# Changing a nanobody against an HMA domain

A cysteine sits amid glutamate and aspartate residues in an exposed loop of our target, an HMA domain-containing protein from Bacteroidota. The binder is a 124-residue nanobody that meets this loop and nearby residues with its CDR2 and CDR3.

Target sequence: MIEVFKTNVREASASIILVQKLLEHYPKSRISFDLEDCDRILRIEQKDVCPKKVSSVLAELGYFCEVLED

Starting nanobody: QVQLQESGGGLVQAGGSLRLSCAASGRTSSIYVMGWFRQAPGKEREFVAAIRLLRGSTYDADSVKGRFAISRDNAKNTVYLQMNSLKPEDTAVYYCAASKKYRLSRRAENYDYWGQGTQVTVSS

Backbone model:
């Protein structure tokens, strides 16, 4: 399962830190940012990703995060 | 492998509206993003709008925000560009584009398939 989030992350250095923090919660997942995407998307490949938890993690570092709905 | 066919272009007076259509055919399950670019004479191709086919989220260029809206009909493999409050500056050839990648990009080089274009002329 892949969850995709719109973010306001602009810098590669921030994305690296956020991936590391998200891996603490989802250690077996594939997690990546695409900062060239117009929505600077975050992708998480795992079952049972909690959007609220992901948003919490980004918010702790001052970043916006919103799941892209179908 | 994917063919794109635009329609709906034409001549319209300033302040008017047009709706462009782009029908995709062929291996359409391989594309994730469709969008519109435009090119006026003597200018470089400019991003207008794009849509994620599966999720429906959109992105519009600042120059058309609030006036143009991209939408989709997945049952018909078609995207639309609704163009309202048209200005002479909107005069261009409008190109439909599609990407095999999930990335929604403003850059023409990130799009794999292109239509032949449809002329939009906005008279003052």
């Amino acid at each position: 399962m892949i969850e995709v989030f719109k973010t306001n992350v602009r810098e590669a250095s921030a994305s690296i830190i956020l991936v590391q923090k998200l891996l603490e919660h989802y250690p077996k997942s594939r997690i990546s940012f695409d900062l060239e995407d117009c929505d600077r998307i975050l992708r998480i490949e795992q079952k049972d990703v909690c959007p609220k938890k992901v948003s919490s993690v980004l918010a702790e570092l001052g970043y916006f995060c919103e799941v892209l709905e179908d | 492998q994917v063919q794109l066919q635009e329609s709906g272009g034409g001549l319209v007076q300033a302040g008017g509206s047009l709706r462009l259509s782009c029908a995709a055919s062929g291996r359409t399950s391989s594309i994730y993003v469709m969008g519109w670019f435009r090119q006026a004479p003597g200018k470089e191709r400019e991003f207008v709008a794009a849509i994620r086919l599966l999720r429906g989220s959109t992105y519009d260029a600042d120059s058309v925000k609030g006036r143009f809206a991209i939408s989709r009909d997945n049952a018909k493999n078609t995207v639309y560009l609704q163009m309202n409050s048209l200005k002479p500056e909107d005069t261009a050839v409008y190109y439909c584009a599609a990407s095999k990648k999930y990335r929604l990009s403003r850059r023409a080089e990130n799009y794999d398939y292109w239509g032949q274009g449809t002329q939009v002329t906005v008279s003052s």

All structures here are computed, and each outcome comes from comparing predicted interfaces, with nothing measured. Numbering runs sequentially along each chain, without an antibody scheme. Every mutant is made from and compared with the template, the best design so far. Changed residues are always the nanobody's.

## Arginine 55 to tyrosine

Q: Arg55 in CDR2 lies against the target's Val4, Leu68 and Glu69 and hydrogen-bonds to the Leu68 backbone. How does tyrosine fare here?

A: It comes out ahead in the prediction and becomes the template. Tyr55 gives up the hydrogen bond but covers Val4 and Leu68, nonpolar side chains that probably suit a ring. Meanwhile, the nanobody's Tyr102 shifts from the target's Ile41 to its Arg43.

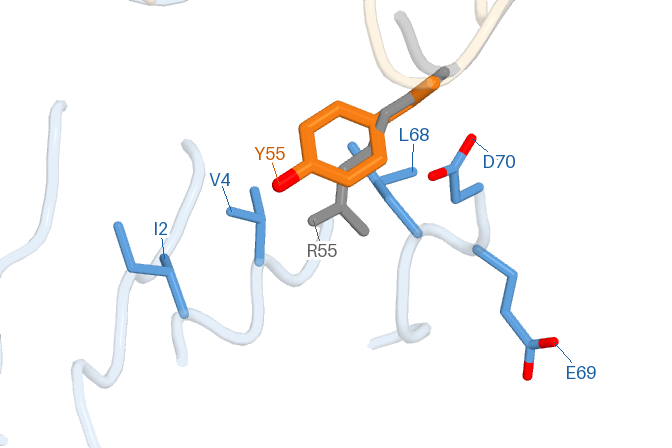
Arginine 55 (gray) to tyrosine (orange), with target residues including Val4, Leu68 and Glu69 in blue. Only one of the repeated predictions is pictured each time, with dashes for its possible hydrogen bonds; a bond that most other predictions lack is treated as absent in the text.

## Arginine 52 to asparagine

Q: Arg52 in CDR2 forms salt bridges with the target's Asp37 and Asp39 and touches its Leu68. What happens with asparagine?

A: The mutant falls far behind, with no reliable binding position predicted. Short and neutral, asparagine presumably cannot replace a positive charge that reaches both aspartates.

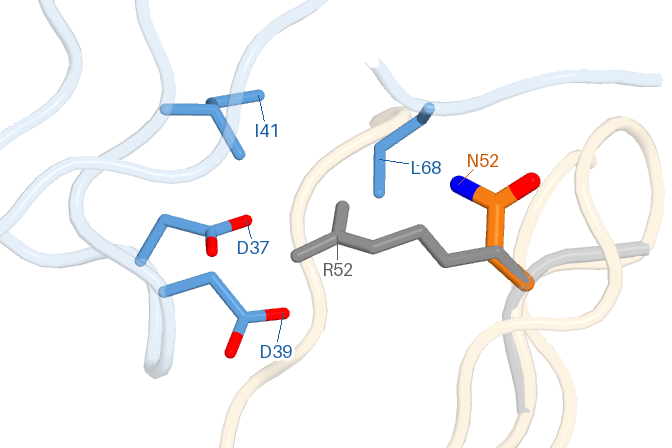
Arginine 52 to asparagine, overlaid on the template's pose near target Asp37 and Asp39.

## Tyrosine 55 to aspartate, serine 57 to alanine

Q: Tyr55 covers the target's Val4 and Leu68, while neighbouring Ser57 only grazes Leu68. What does changing both do?

A: The prediction puts this pair far behind and cannot place the nanobody with confidence. Aspartate seems ill suited to a nonpolar patch bordered by acids, but the two effects cannot be separated.

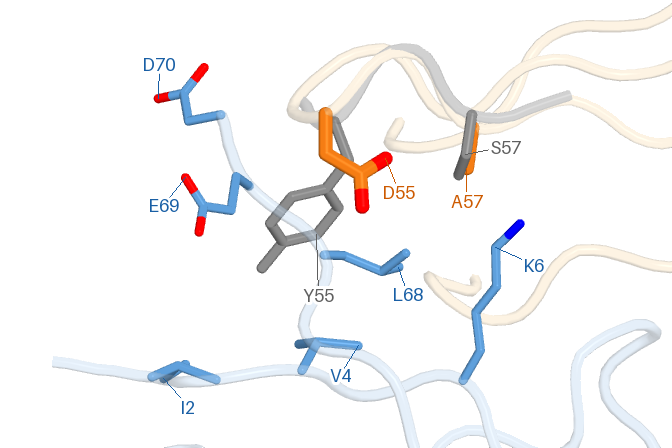
Tyrosine 55 to aspartate and serine 57 to alanine, overlaid on the template's pose near target Val4 and Leu68.

## Serine 105 to asparagine

Q: Ser105 in CDR3 just brushes the target's Cys38. How does the larger asparagine compare?

A: It lands far behind, and the predicted docking becomes uncertain. So faint a contact hardly explains this; the shape of CDR3 may depend on serine.

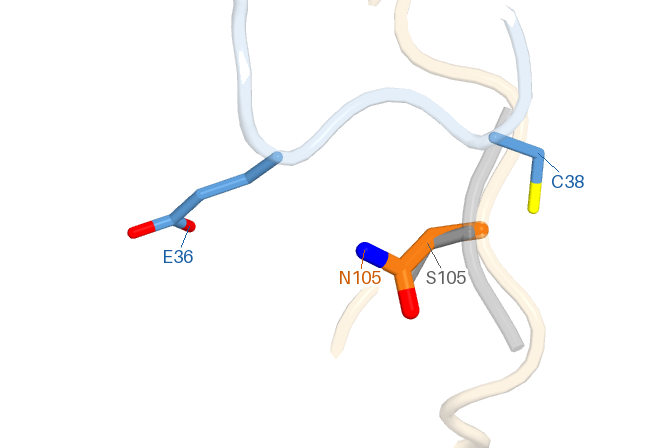
Serine 105 to asparagine, near target Glu36 and Cys38.

## Leucine 104 to proline

Q: Leu104 in CDR3 rests on the target's Cys38, and its backbone hydrogen-bonds to Asp37 and to the Cys38 backbone. What follows from proline?

A: Proline comes out far behind, without a dependable modelled complex. It lacks an amide hydrogen and restricts the backbone, which likely disrupts this pairing of the two loops.

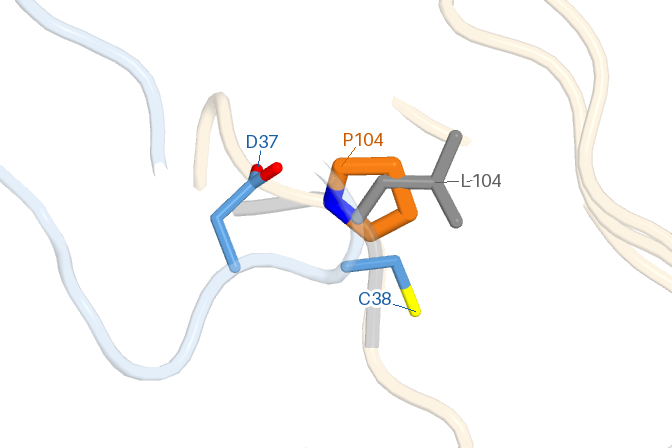
Leucine 104 to proline, overlaid on the template's pose at target Asp37 and Cys38.

## Arginine 103 to lysine

Q: Arg103 in CDR3 lies along the target's Asp34, Glu36 and Asp37, forming salt bridges with the first two. What does lysine do?

A: Despite keeping the charge, it trails far behind in the prediction, and no convincing arrangement emerges. Arginine's broad guanidinium group can probably span two carboxylates better than lysine's single amine.

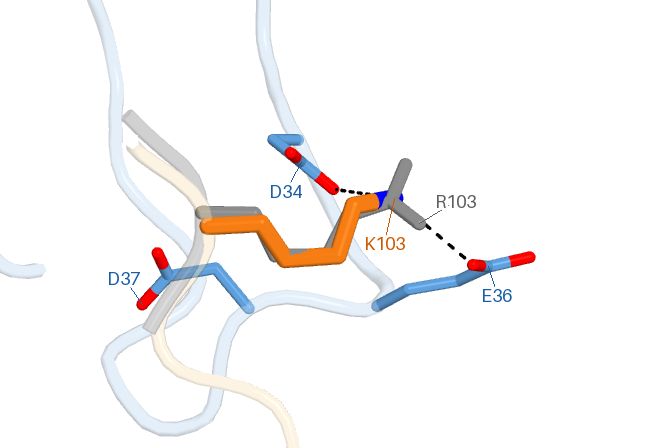
Arginine 103 to lysine, beside target Asp34, Glu36 and Asp37.

## Tyrosine 59 to glutamine

Q: Tyr59 in CDR2 leans on the target's Cys38. What is the effect of glutamine?

A: The mutant finishes far behind, its position on the target unresolved. Cysteine's polarizable sulfur sits well against aromatic rings, and a flexible amide may be a poor substitute.

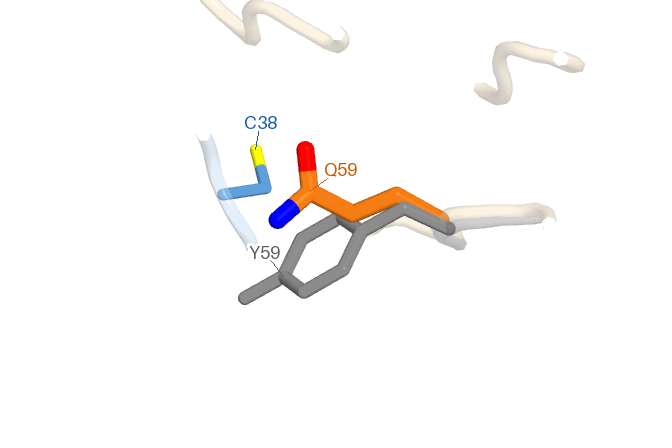
Tyrosine 59 to glutamine, overlaid on the template's pose at target Cys38.

## Serine 105 to glycine

Q: Ser105 has only its light touch on the target's Cys38. What if its side chain is removed?

A: Glycine comes out behind, though less severely than asparagine. The faint contact persists, so contacts do not explain the loss. Serine may be small enough to fit while holding the loop steadier than glycine.

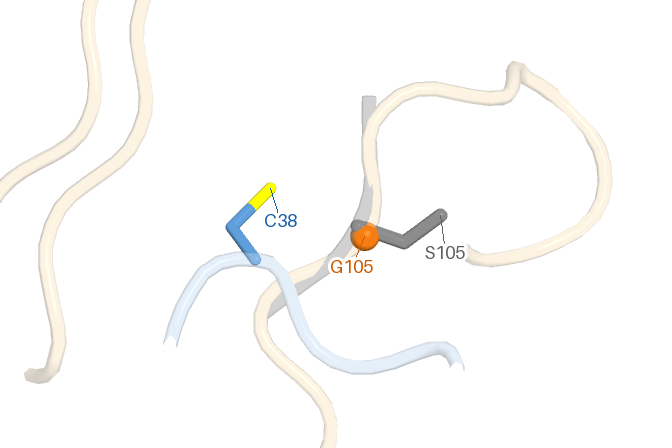
Serine 105 to glycine, next to target Cys38.

## Tyrosine 102 to leucine

Q: In the template, Tyr102 of CDR3 presses against the target's Arg43. Where does leucine leave the design?

A: Ahead in the prediction, so the template now carries Tyr55 and Leu102. Leucine settles onto Val4 and Ile41, two strand residues of the target. Its branched hydrocarbon side chain probably fits this nonpolar surface better than the larger tyrosine.

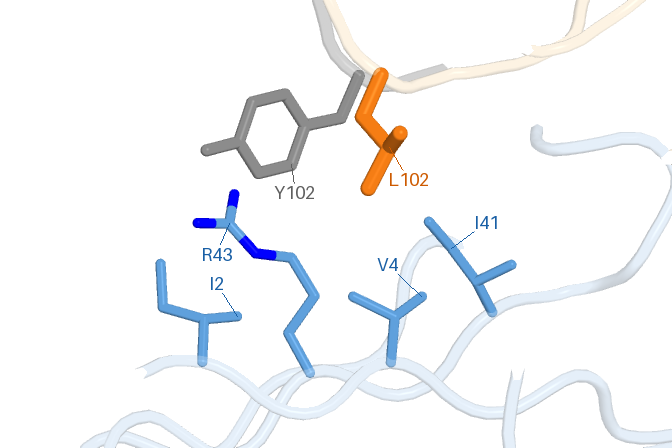
Tyrosine 102 to leucine, among target Val4, Ile41 and Arg43.

## Arginine 52 to methionine

Q: Arg52 still pairs with the target's Asp37 and Asp39. How does the long, neutral methionine perform?

A: It ends up far behind, with no trustworthy placement predicted. Together with asparagine, this suggests that the aspartates need a charged partner, and that length alone is insufficient.

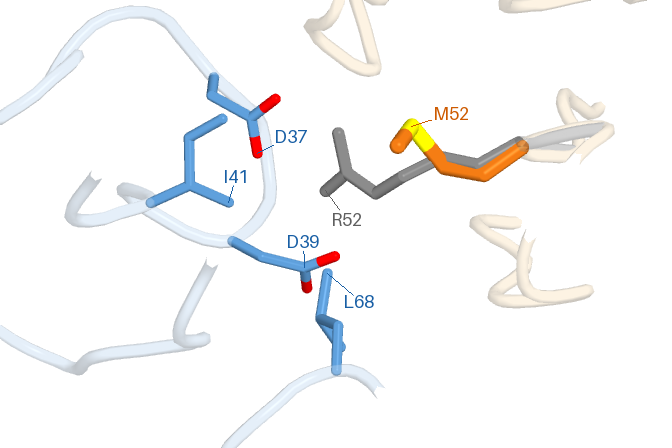
Arginine 52 to methionine, overlaid on the template's pose near target Asp37 and Asp39.

## Tyrosine 55 to arginine

Q: Tyr55 now touches the target's Val4, Leu68, Glu69 and Asp70. What happens when arginine returns, with Leu102 present?

A: The prediction places it far behind. Arg55 keeps Val4, forms a salt bridge with Asp70 and hydrogen-bonds to the target's Ile2 backbone, but leaves Leu68. The nanobody's Leu102 also loses Val4 and Ile41, and its Leu54 loses Asp70. The new polar bonds apparently cannot repay the lost packing.

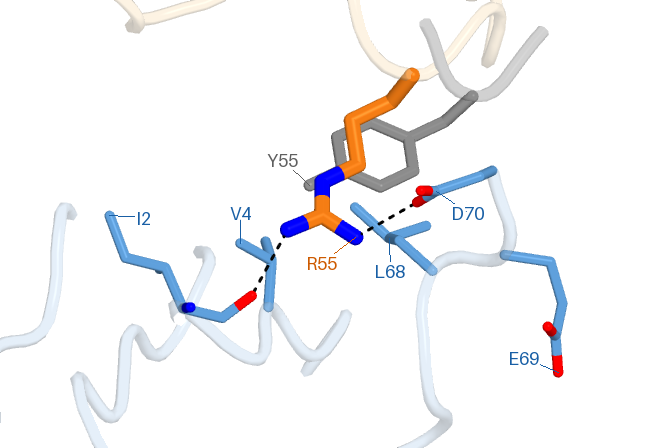
Tyrosine 55 to arginine, near target Ile2, Val4, Leu68 and Asp70.

## Tyrosine 59 to arginine, arginine 106 to asparagine

Q: Tyr59 of CDR2 and Arg106 of CDR3 both lie against the target's Cys38. What comes of changing them together?

A: This mutant drops far behind, and its modelled docking is unreliable. Disturbing the cysteine's cover is a plausible cause, though this pair cannot show which change matters.

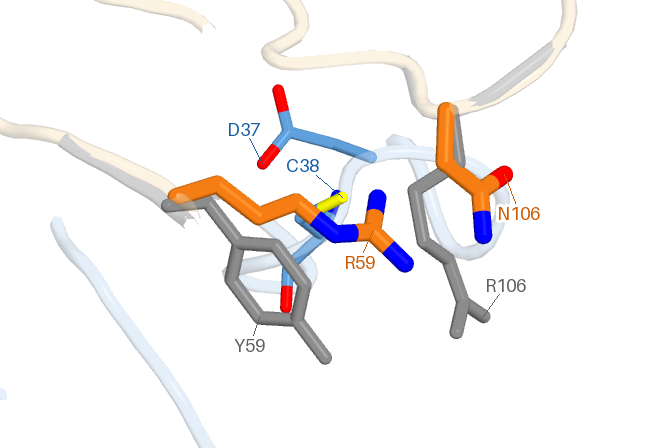
Tyrosine 59 to arginine and arginine 106 to asparagine, overlaid on the template's pose near target Asp37 and Cys38.

## Leucine 102 to valine, leucine 104 to arginine

Q: Leu102 contacts the target's Val4 and Ile41, while Leu104 touches Cys38 and makes backbone hydrogen bonds to Asp37 and Cys38. How do valine and arginine fare?

A: They come out far behind, with no clear binding position. Valine may be too short, or arginine too bulky beside the cysteine; neither is tested alone.

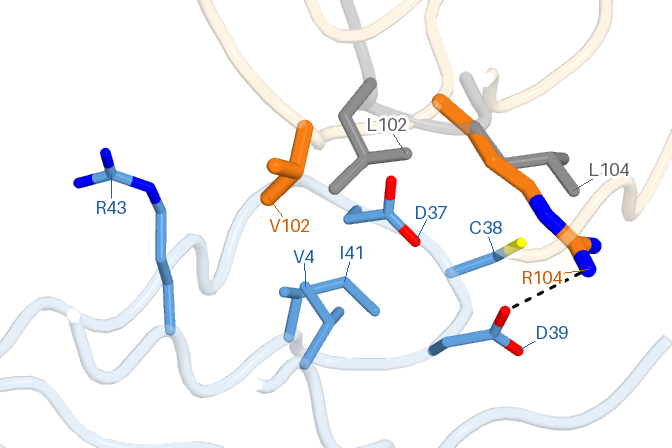
Leucine 102 to valine and leucine 104 to arginine, near target Val4, Cys38 and Ile41.

## Leucine 54 to isoleucine, lysine 101 to leucine

Q: Leu54 in CDR2 rests against the target's Asp70, and Lys101 in CDR3 has no lasting contact. What do these changes bring?

A: The mutant is roughly level in the prediction, and the template stays. Ile54 only skims Asp70, and Leu101 finds no steady partner. Both positions may be tolerant, unless opposing effects cancel.

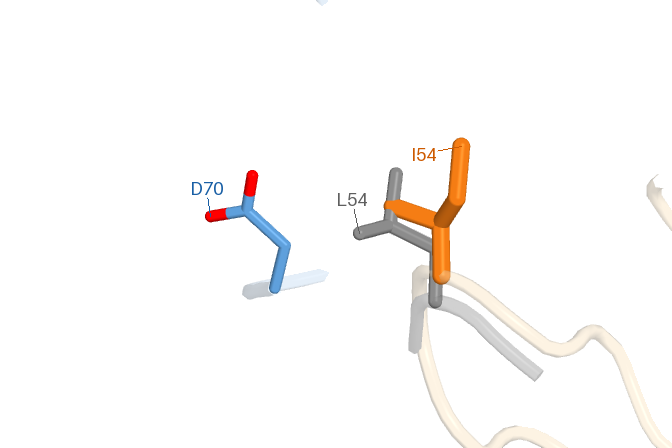
Leucine 54 to isoleucine, beside target Asp70.

## Tyrosine 59 to asparagine

Q: Tyr59 remains against the target's Cys38. How does a shorter amide than glutamine compare?

A: Asparagine is far behind the template and yields no confidently modelled complex. Like glutamine, it probably offers the cysteine too little flat surface.

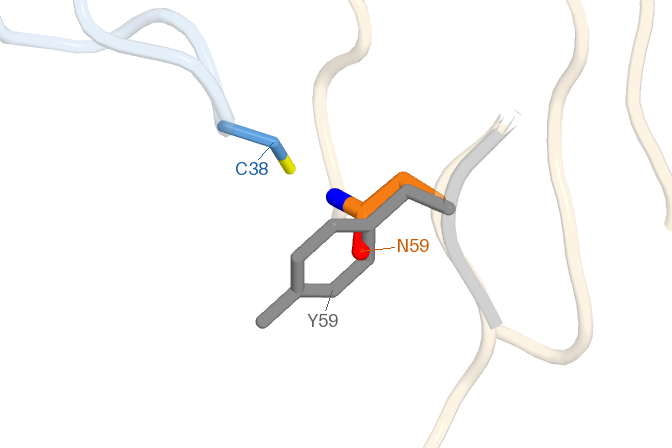
Tyrosine 59 to asparagine, overlaid on the template's pose at target Cys38.

## Tyrosine 59 to arginine

Q: What if arginine replaces Tyr59 at the target's Cys38 while the nanobody keeps Arg106?

A: The prediction leaves it far behind, without a settled docking position. This change alone is therefore enough for a large loss, and the effect of Asn106 remains unknown. All three replacements at 59 point to a preference for the ring.

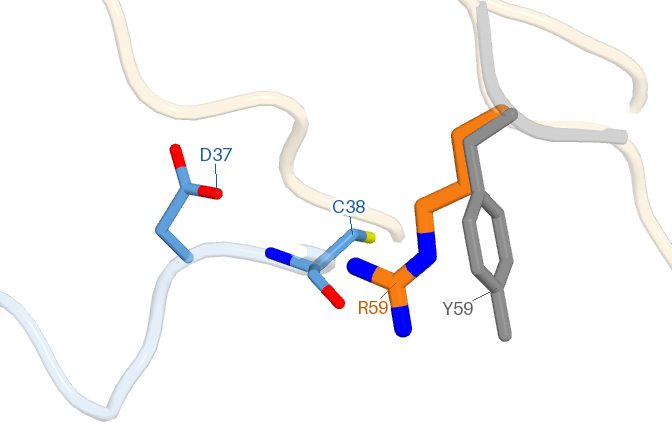
Tyrosine 59 to arginine, overlaid on the template's pose near target Asp37 and Cys38.

## Arginine 103 to methionine

Q: Arg103 touches the target's Asp34, Glu36 and Asp37, with salt bridges to the first two. What does methionine make of this spot?

A: It comes out far behind. Met103 still lies along all three acids but forms no salt bridges. Given the lysine result, the site seems to need both arginine's charge and its shape.

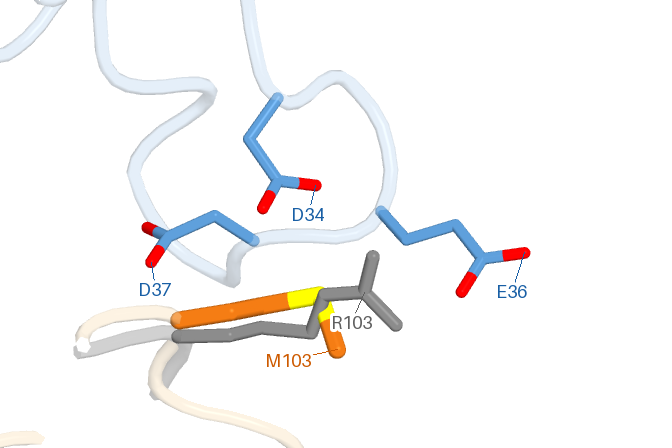
Arginine 103 to methionine, beside target Asp34, Glu36 and Asp37.

## Tyrosine 32 to glutamine, asparagine 110 to aspartate

Q: Neither Tyr32 in CDR1 nor Asn110 in CDR3 touches the target consistently. What happens when both change?

A: The pair moves ahead in the prediction, and both changes join the template. Neither new residue makes a steady contact, so contacts cannot explain the gain. An effect on loop shape is possible, but neither change can be credited alone.

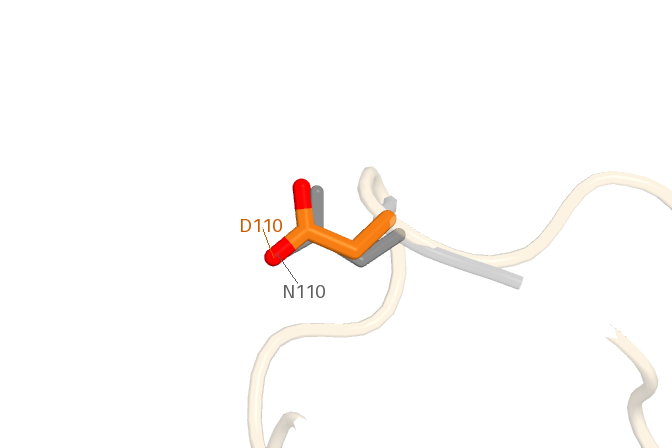
Asparagine 110 to aspartate, with no target residue close enough to be drawn.

## Leucine 102 to glutamine

Q: Leu102 sits on the target's Val4 and Ile41. How does a polar residue of similar size do?

A: Glutamine falls far behind. It hydrogen-bonds to the target's Arg43 and leaves both nonpolar residues. As with tyrosine, engaging Arg43 seems worth less than covering Val4 and Ile41.

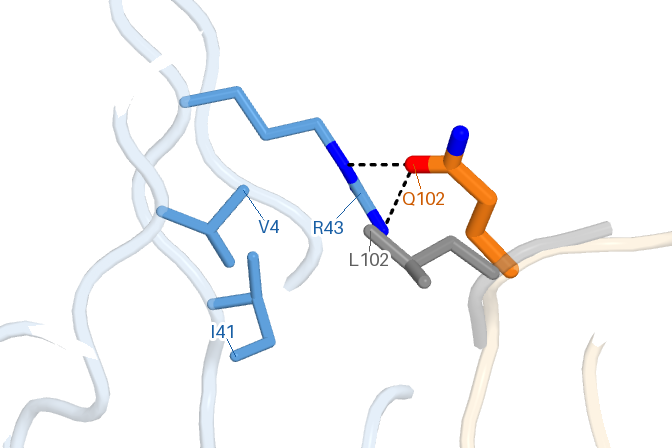
Leucine 102 to glutamine, among target Val4, Ile41 and Arg43.

## The final design

The best design carries Gln32, Tyr55, Leu102 and Asp110. It comes out far ahead of the starting nanobody, and its interface is predicted with confidence, though real binding is untested.

Final sequence: QVQLQESGGGLVQAGGSLRLSCAASGRTSSIQVMGWFRQAPGKEREFVAAIRLLYGSTYDADSVKGRFAISRDNAKNTVYLQMNSLKPEDTAVYYCAASKKLRLSRRAEDYDYWGQGTQVTVSS

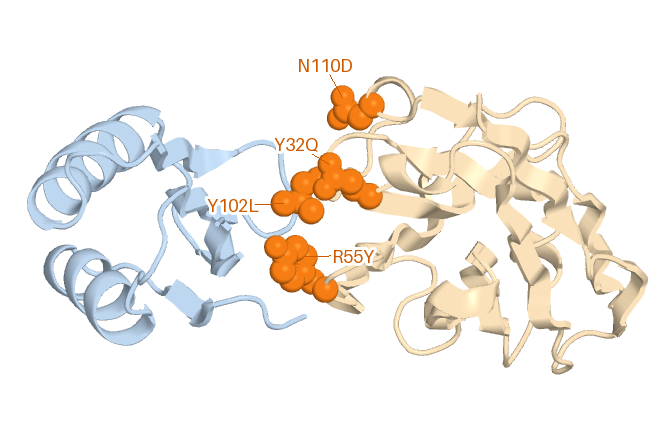
The final complex, with the target pale blue, the nanobody pale orange and side chains that differ from the start as orange spheres.

## What this target wants

The predictions favor arginines facing the target's acids: the nanobody's Arg52 for Asp37 and Asp39, and Arg103 for Asp34 and its neighbours. Around the target's Cys38, they favor an aromatic Tyr59, a small Ser105 and Leu104 with its backbone free to hydrogen-bond. Arg106 also touches the cysteine but is never changed alone.

On the target's nonpolar patch, they favor Tyr55 over Val4 and Leu68, and Leu102 over Val4 and Ile41. Gln32 and Asp110 are favored as a pair, for reasons the contacts leave open.

The predictions argue against neutral residues at 52 or 103, lysine at 103, proline at 104, amides or arginine at 59, and giving up nonpolar packing at 55 or 102 for a new polar bond.